# Nanobody design against ribosomal protein eL19

The target was a large ribosomal subunit protein eL19 domain-containing protein from unclassified Candidatus Micrarchaeota.

Target sequence: MTVQTIKRLAAKVLKCGENRVRIVDLAKARDSLTTDDVRGLIKEGAIQLKPSVGQSRAKARFKAERRNAGRRRGEGSRKGTYYAKHTLKQRWMKKARSQRGLLHQLKPRLVEGAYAKLYKMVKGNNFKAKRQLVLYVEENKLLK

Starting nanobody (numbered sequentially along the chain): EVQLVESGGGLVQAGGSLRLSCVASGIGANLDFMAWYRQPPGNERDWVATISEKRPRYADSVKGRFTVSRDNAKNTLYLQMNSLEPEDTATYYCWDMLNIIWGQGTLVTVSS

A model of the two together, with the target as the first chain:
């Protein structure tokens, strides 16, 4: 039985969140086959309930607002600038990482000084994609 | 993953010709940005030719003698080498510039 499954069963038995379950004896817990086995492990202390650190702040306000608001189903009202901004940041980061990775792999074949120049150009967002980076390298005779 | 396999190398007399082939295979394989390099015995790899979206380019030492081409239907890059000289003796490699993949090479020996 996996650790994730053991925690899920123990959380069900203890009526708490899975993140509040501590497995003290992992080897013994992995031998569990049934919910009754998990109950036995809880009774003997091999599985324990963690003390709540912020029960009132986590339980009262946060859970009720999220569950009852229905915003998880009606995603349209809050998606404007916030989601577009986060998507653009993610796209920009992926683009920069991809181009820097390619540039690093090209480095052994670049003429002297070309790596530093291209690195600045990638940082300055001068290339739309890897193809434009490779095209620039070829057109400017930067390969040795 | 992309794989490149060169072939067509061999022993040829000075003044002769050879055509090298480079077959690209695997997911993502294409011939959009390809190069030929060569490594003479005991030396580093040297640029020979590039073929991209634009006109092919050639190293000065091979210009007018070598022609790079591609057949996209067969995923094959070619290097036609004419008027071979002993200085052209090397292991020839194809290089995928976008995926940064090299072939294993094919040996060309030009005897005088």
């Amino acid at each position: 039985m996996t650790v994730q499954t053991i925690k899920r069963l123990a959380a069900k038995v203890l009526k708490c969140g899975e993140n509040r379950v501590r497995i003290v004896d992992l080897a013994k817990a992995r031998d569990s086959l049934t919910t009754d086995d998990v109950r036995g492990l809880i009774k003997e202390g091999a599985i324990q309930l963690k003390p709540s650190v912020g029960q009132s702040r986590a339980k009262a306000r946060f859970k009720a607002e999220r569950r009852n608001a229905g915003r998880r189903r009606g995603e349209g009202s809050r998606k404007g600038t916030y989601y577009a901004k986060h998507t653009l940041k993610q796209r920009w980061m992926k683009k920069a990482r991809s181009q820097r990775g390619l540039l690093h792999q090209l480095k052994p074949r670049l003429v002297e000084g070309a790596y530093a120049k291209l690195y600045k150009m990638v940082k300055g967002n001068n290339f739309k994609a890897k193809r434009q980076l490779v095209l620039y390298v070829e057109e400017n005779k930067l390969l040795k | 993953e992309v794989q490149l396999v060169e072939s067509g190398g061999g022993l040829v007399q000075a003044g002769g010709s050879l055509r090298l082939s480079c077959v690209a295979s695997g997911i993502g394989a294409n011939l959009d940005f390809m190069a030929w390099y060569r490594q003479p015995p005991g030396n580093e790899r040297d640029w020979v030719a590039t073929i991209s979206e634009k006109r092919p380019r050639y190293a000065d030492s091979v210009k007018g003698r070598f022609t790079v081409s591609r057949d996209n239907a067969k995923n094959t890059l070619y290097l036609q080498m004419n008027s071979l000289e002993p200085e052209d003796t090397a292991t020839y490699y194809c290089w995928d510039m976008l995926n940064i993949i090299w072939g294993q090479g094919t040996l060309v020996t030009v005897s005088s």

All structures and binding outcomes described here came from computation, and none was measured.

## The binder's loops and the target's helices

Round 1 combined Phe33Leu in the binder's CDR1 with Thr50Ala in CDR2. Phe33 had rested against target Arg131, Val134 and Leu135, and Thr50 against target Glu138. Computed binding was about the same, so the starting design remained the parent sequence. Both new residues kept those contacts, suggesting that neither the aromatic ring nor the hydroxyl was essential.

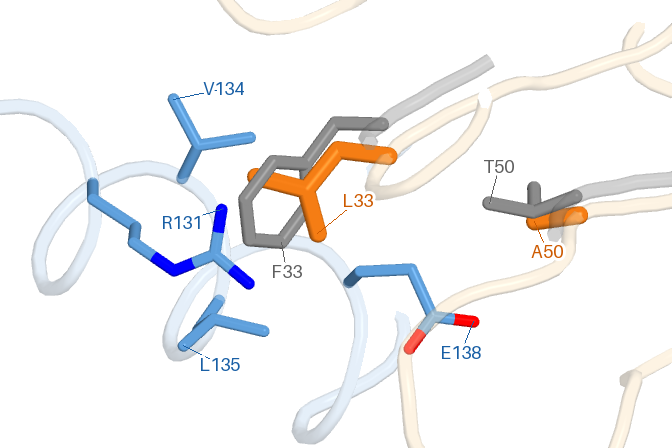
Phe33Leu and Thr50Ala beside target Arg131, Val134, Leu135 and Glu138, with old side chains gray, new ones orange and target residues blue. Dashes in these pictures mark polar contacts in a single prediction; a bond that most other predictions lack is treated as absent in the text.

Round 2 made the CDR3 replacements Trp95Gly and Leu98Gln. Trp95 had covered target Leu106, Arg109 and Leu143, while Leu98 lay against target Lys130, Arg131 and Val134. Predicted affinity fell sharply, and the pair was dropped. The variant could not be placed reliably on the target, probably because the pair removed much of the loop's hydrophobic surface.

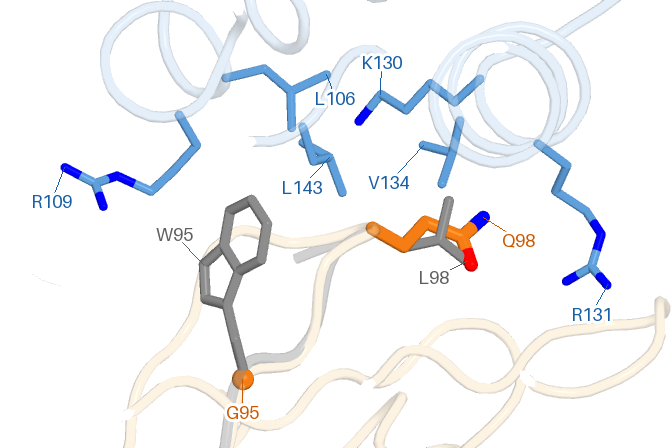
Trp95Gly and Leu98Gln laid onto the parent's pose, near target Leu106, Arg109, Val134 and Leu143.

In round 3, Glu53Tyr and Arg57Tyr changed CDR2. Glu53 had formed a salt bridge with target Arg131. Arg57 had formed one with target Glu138, hydrogen-bonded to its backbone and touched target Lys141. The variant was a far poorer predicted binder and was discarded. Its binding mode was uncertain, but bulky rings may have been ill suited to these charged surroundings.

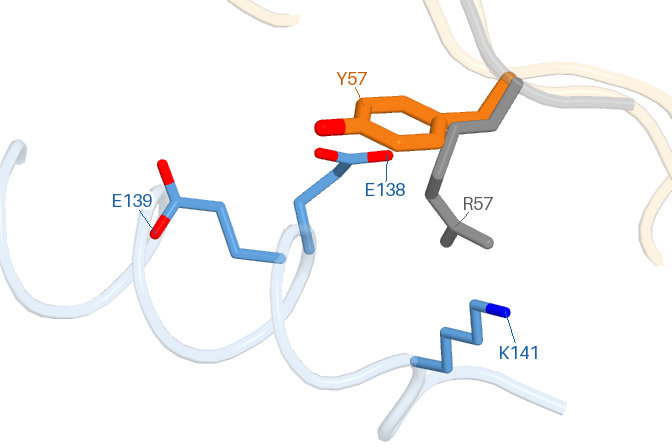
Arg57Tyr superimposed on the parent's pose, with target Glu138, Glu139 and Lys141.

Round 4 paired Phe33Arg with Ser52Phe. Phe33 had met target Arg131, Val134 and Leu135, whereas Ser52 in CDR2 only grazed target Glu138. Computed binding went down steeply, leaving the parent sequence in place. No dependable complex emerged. Arg33 would have brought positive charge to a hydrophobic patch beside target Arg131, and Phe52 may have lacked room.

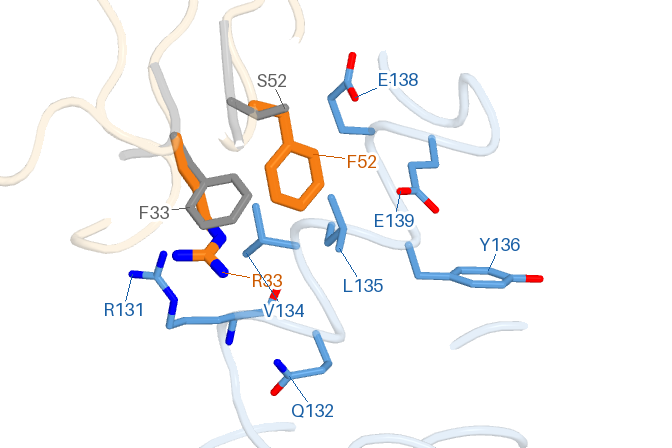
Phe33Arg and Ser52Phe laid onto the parent's pose, along the target stretch from Arg131 to Glu139.

## Target Arg131 and the hydrophobic patches

Round 5 introduced Asp32Gln in CDR1 and Leu98Tyr. Asp32 had made a salt bridge with target Arg131, and Leu98 had touched target Lys130, Arg131 and Val134. Predicted affinity fell, and neither replacement was kept. Gln32 offered Arg131 only a hydrogen bond, Tyr98 reached only Lys130, and the binder's Tyr37 and Arg45 lost contact with target Arg109. Weaker charge pairing and poorer coverage of Val134 were both plausible causes.

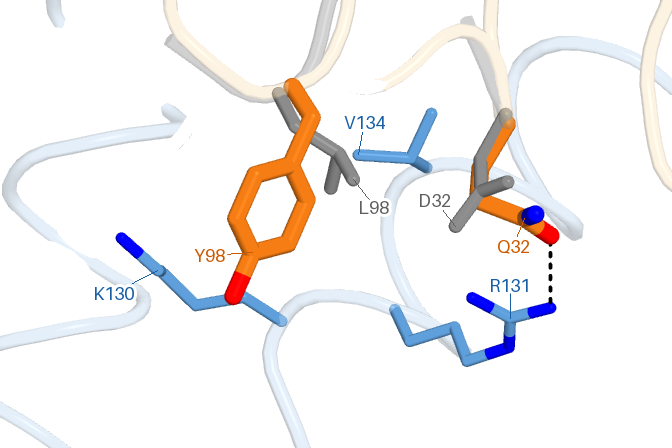
Asp32Gln and Leu98Tyr with target Lys130, Arg131 and Val134.

Trp95Asp and Ile100Leu followed in round 6. Trp95 had spanned target Leu106, Arg109 and Leu143, and Ile100, also in CDR3, had sat against target Leu102, Gln105 and Leu106. The pair was expected to hurt badly and was set aside. The model found no convincing arrangement. As in round 2, loss of the tryptophan was the main suspect, since a small charged residue makes a poor cover for leucines.

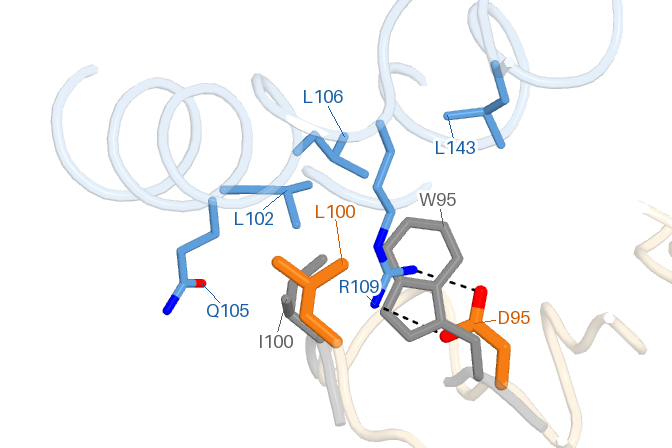
Trp95Asp and Ile100Leu near target Leu102, Gln105, Leu106, Arg109 and Leu143.

Round 7 tested Phe33Val with Ile100Phe. The old residues had contacted separate target helices, Phe33 at Arg131, Val134 and Leu135, and Ile100 at Leu102, Gln105 and Leu106. Predicted affinity held roughly steady, and the parent sequence stayed. Val33 retained Val134 and Leu135, while Phe100 kept all the isoleucine's partners. The binder's Thr50 gained a hydrogen bond to target Glu138, but its Tyr37 and Arg45 lost hydrogen bonds, so gains and losses may have offset each other.

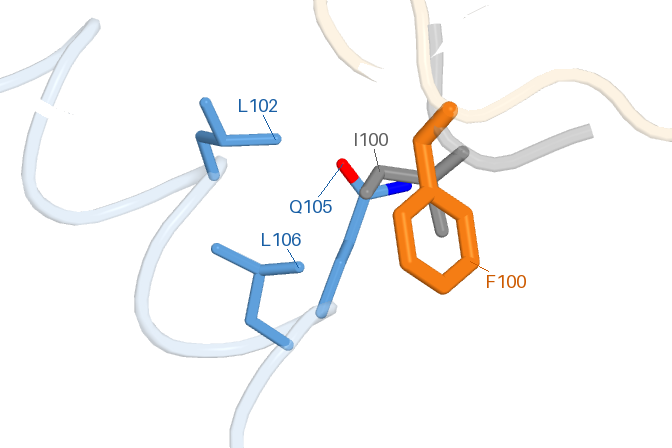
Ile100Phe beside target Leu102, Gln105 and Leu106.

Round 8 joined Thr50Tyr to Ile100Phe. Thr50 had lain against target Glu138, and Ile100 against target Leu102, Gln105 and Leu106. This time computed binding went far down, and the variant was dropped. Its placement was unreliable. Because Phe100 had been tolerated in round 7, crowding by Tyr50 was the likelier explanation.

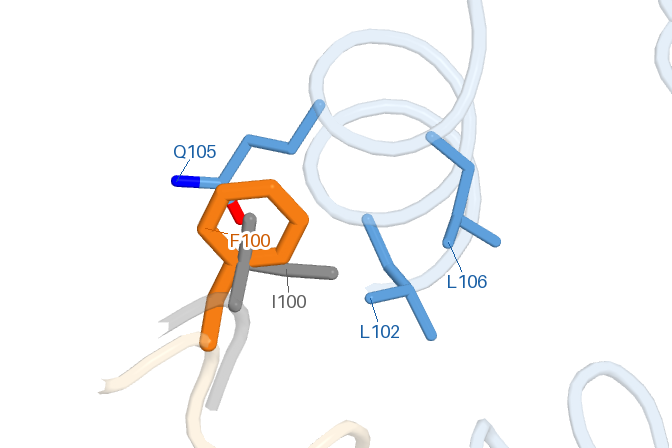
Ile100Phe from round 8, with target Leu102, Gln105 and Leu106.

Round 9 used Asp32Val and Leu98Val, replacing a salt-bridge partner of target Arg131 and the leucine that touched target Lys130, Arg131 and Val134. The result was a poorer predicted binder and was not carried forward. Val32 made no consistent contact, and Val98 reached only Val134. Together with round 5, this suggested that the region around Arg131 favored an acid at position 32, leucine's shape at 98, or both.

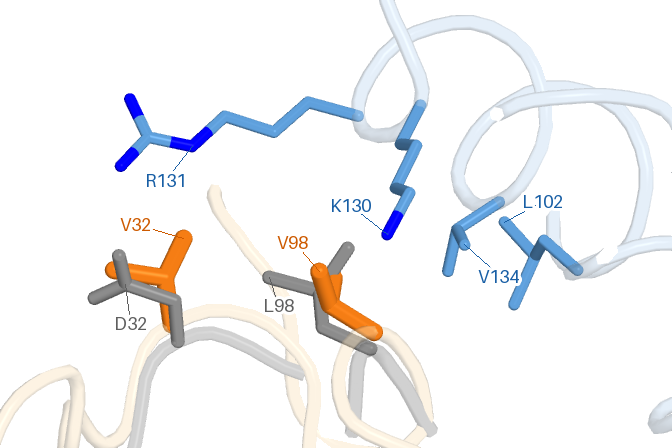
Asp32Val and Leu98Val near target Lys130, Arg131 and Val134.

In round 10 the replacements were Asp32Leu and Arg57Lys. Asp32 had paired with target Arg131, and Arg57 had engaged target Glu138 and Lys141. Predicted affinity fell a long way, so the parent sequence was retained. The complex was too uncertain to show contacts. Leucine could not supply the salt bridge, and lysine, despite keeping the charge, may not have reproduced arginine's hydrogen bonding.

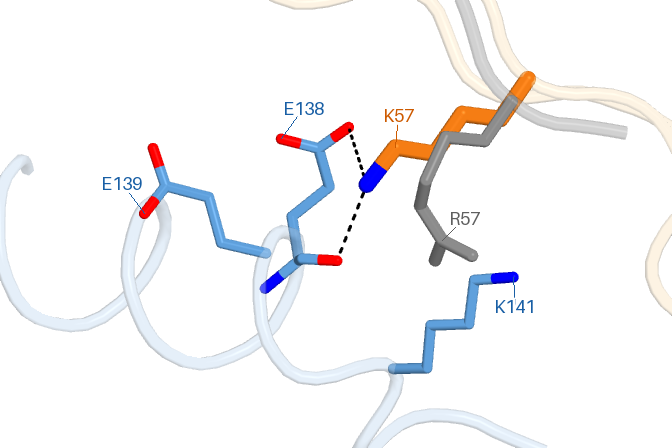
Arg57Lys with target Glu138, Glu139 and Lys141.

## CDR2 and target Glu138 and Glu139

Round 11 brought Ser52Gln and Glu53Asp. Ser52 had brushed target Glu138, and Glu53 had formed a salt bridge with target Arg131. These replacements were expected to hurt greatly and were discarded. No trustworthy pose was obtained. Asp53 preserved the charge, so the extra bulk at position 52 was a plausible culprit, although this round could not separate the two.

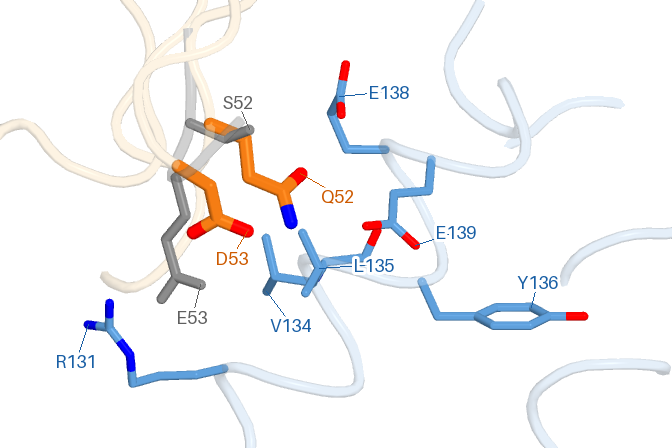
Ser52Gln and Glu53Asp overlaid on the parent's pose, near target Arg131, Leu135, Glu138 and Glu139.

Round 12 combined Phe33Ile and Thr50Arg. Phe33 had touched target Arg131, Val134 and Leu135, and Thr50 target Glu138. Computed binding went down heavily, and the parent sequence stood. The variant had no well-defined position on the target. Leucine and valine had been tolerated at 33, which pointed to Arg50 being too large, even though its charge complemented Glu138.

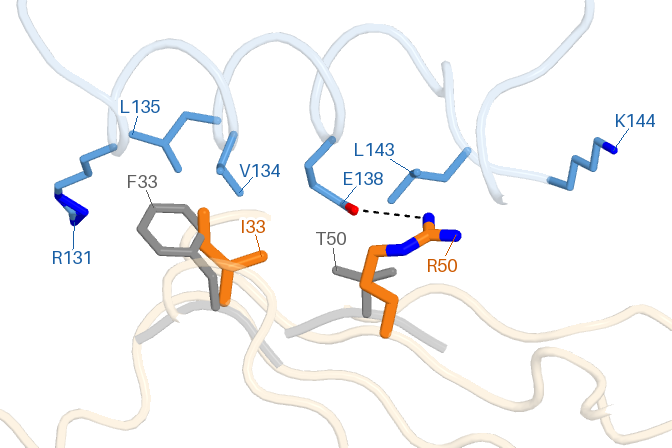
Phe33Ile and Thr50Arg near target Val134, Leu135, Glu138 and Leu143.

Thr50Asn and Ser52Pro, in round 13, changed residues that had both faced target Glu138, the serine only marginally. The variant was a much poorer predicted binder and was set aside. There was no reliable structure to explain why. Proline may have distorted the CDR2 backbone, or asparagine may have fitted poorly where threonine and alanine had been accepted.

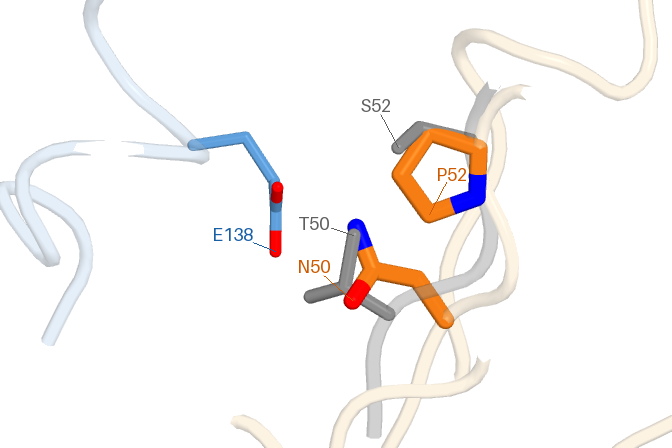
Thr50Asn and Ser52Pro laid onto the parent's pose, beside target Glu138.

Round 14 made the CDR2 replacements Lys54Arg and Arg57Glu. Lys54 had touched target Leu135 and formed a salt bridge with target Glu139, while Arg57 had engaged target Glu138 and Lys141. Predicted affinity fell sharply, and the pair was not kept. The binding geometry was unresolved, but Glu57 would have faced the like charge of Glu138, making repulsion a likely cause.

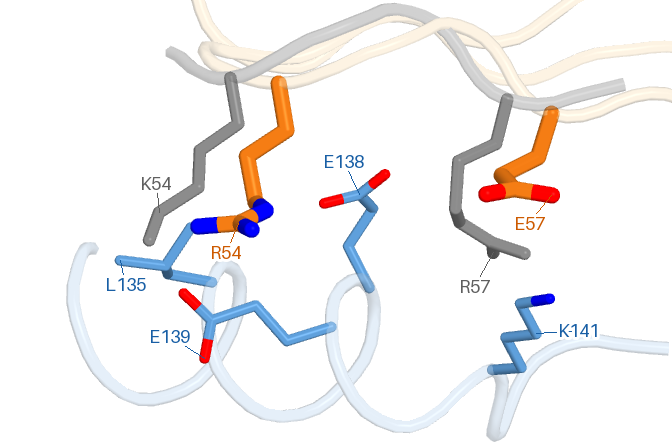
Lys54Arg and Arg57Glu with target Leu135, Glu138, Glu139 and Lys141.

## The nonpolar contacts and their charged borders

Round 15 paired Phe33Ile with Ile100Val. Phe33 had rested on target Arg131, Val134 and Leu135, and Ile100 on target Leu102, Gln105 and Leu106. Computed binding went up, and this variant became the parent sequence. Ile33 kept Val134 and Leu135, Val100 touched only Gln105, and the binder's Trp102 lost contact with target Arg109. These reduced contacts did not explain the gain, and neither replacement could be credited alone. The result did strengthen the case against Arg50 in round 12.

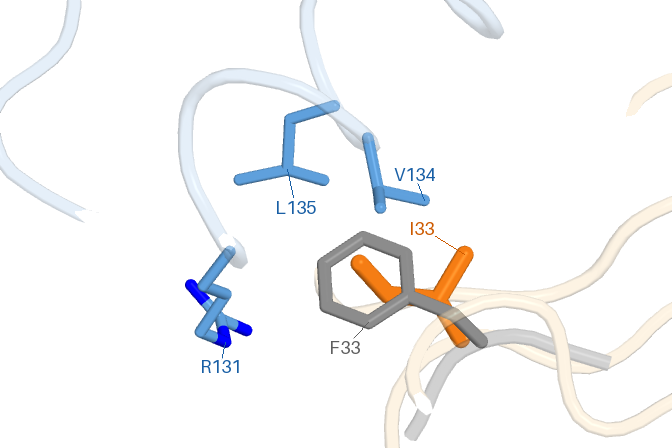
Phe33Ile beside target Arg131, Val134 and Leu135.

Round 16 added Glu53Asp and Lys54Arg. In the new parent sequence, Glu53 had paired with target Arg131 and Lys54 with target Glu139. The variant was a better predicted binder, and both replacements were carried forward. Each salt bridge survived, and Arg54 also lay against target Leu135, so the pair may have fitted the helix more closely with the same charges. This suggested that Gln52 and Glu57 had been the liabilities in rounds 11 and 14, although the parent had changed since.

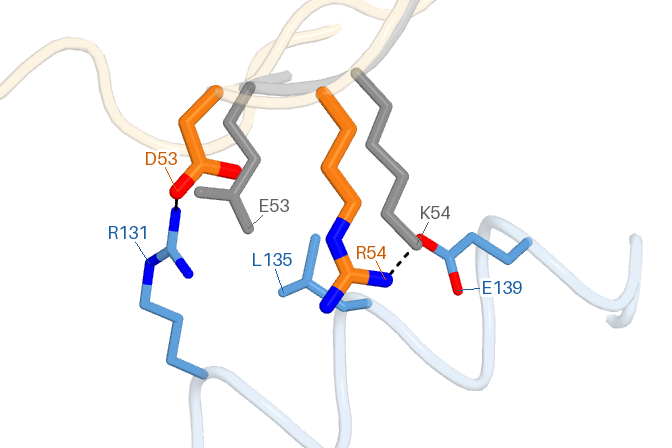
Glu53Asp and Lys54Arg with target Arg131, Leu135 and Glu139.

Round 17 tried Asp32Ser and Thr50Leu. Asp32 had held its salt bridge with target Arg131, and Thr50 by now hydrogen-bonded to target Glu138 as well as touching it. Predicted affinity fell steeply, leaving the round 16 design as the parent sequence. Ser32 made only a hydrogen bond to Arg131, and Leu50 touched Glu138 without one. The lost charge pairing and a larger nonpolar side chain against a glutamate could both have contributed.

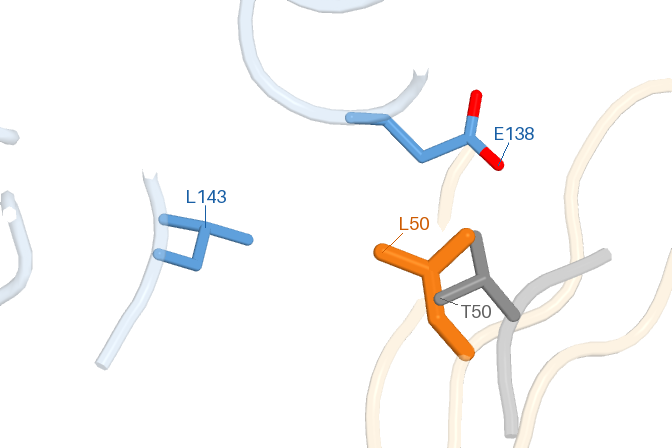
Thr50Leu near target Glu138 and Leu143.

Round 18 combined Arg57Asn with Asn99Lys in CDR3. Arg57 had made a salt bridge and a backbone hydrogen bond with target Glu138 and touched target Lys141, while Asn99 had scarcely reached target Gln105. The pair was expected to help and was adopted. Asn57 hydrogen-bonded to both the side chain and backbone of Glu138 and still touched Lys141, whereas Lys99 made no lasting contact. The binder's framework Trp47 newly met target Lys141, Leu143 and Lys144, though its Trp95 lost Leu143. The shorter, neutral Asn57 may have let the target's C-terminal loop settle against the framework, but its effect was not isolated.

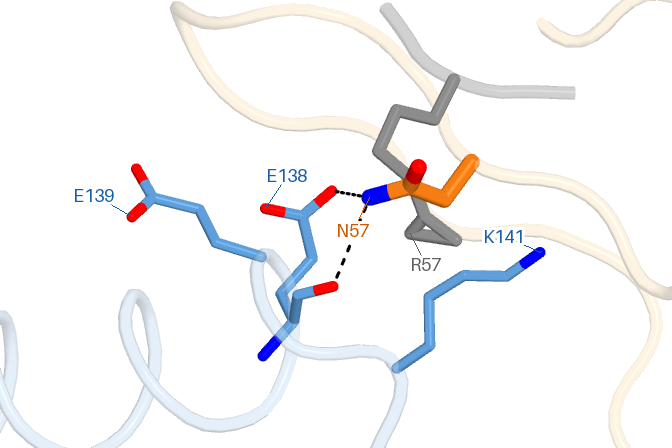
Arg57Asn with target Glu138, Glu139 and Lys141.

## The interface as a whole

The best design came from round 18 and carried Phe33Ile, Glu53Asp, Lys54Arg, Arg57Asn, Asn99Lys and Ile100Val. It was a far better predicted binder than the starting nanobody, with a confidently modelled interface.

Its sequence: EVQLVESGGGLVQAGGSLRLSCVASGIGANLDIMAWYRQPPGNERDWVATISDRRPNYADSVKGRFTVSRDNAKNTLYLQMNSLEPEDTATYYCWDMLKVIWGQGTLVTVSS

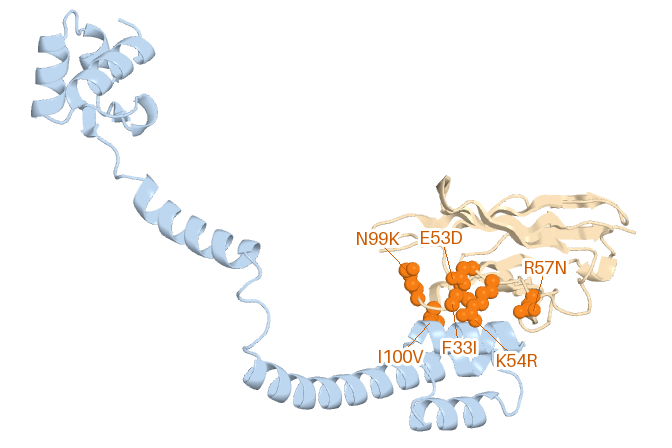
The whole final complex, with the target pale blue, the binder pale orange and side chains that differ from the start as orange spheres.

Because replacements always came in pairs, preferences at single positions remained inferences. The predictions favored charge matching along the target helix from Lys130 to Glu139, with aspartates at binder positions 32 and 53 facing Arg131 and arginine at 54 facing Glu139. Target Glu138 was best served by compact hydrogen-bonding residues, Thr50 and Asn57, and did not require a salt bridge.

For the hydrophobic contacts, the predictions favored binder Ile33, Met97 and Leu98 around target Val134 and Leu135, and Trp95 over target Leu106 and Arg109. Binder position 100 accepted nonpolar side chains of different sizes, with valine in the best design. Framework residues Tyr37, Arg45, Trp47 and Trp102, which were never varied, completed the contact with target Arg109 and the C-terminal loop.

The replacements to avoid were those seen only in poorer predicted binders: removing the acid at binder position 32 or 53, replacing Ser52, Trp95 or Leu98, putting arginine at 33, going larger than threonine at 50, and placing tyrosine, lysine or glutamate at 57.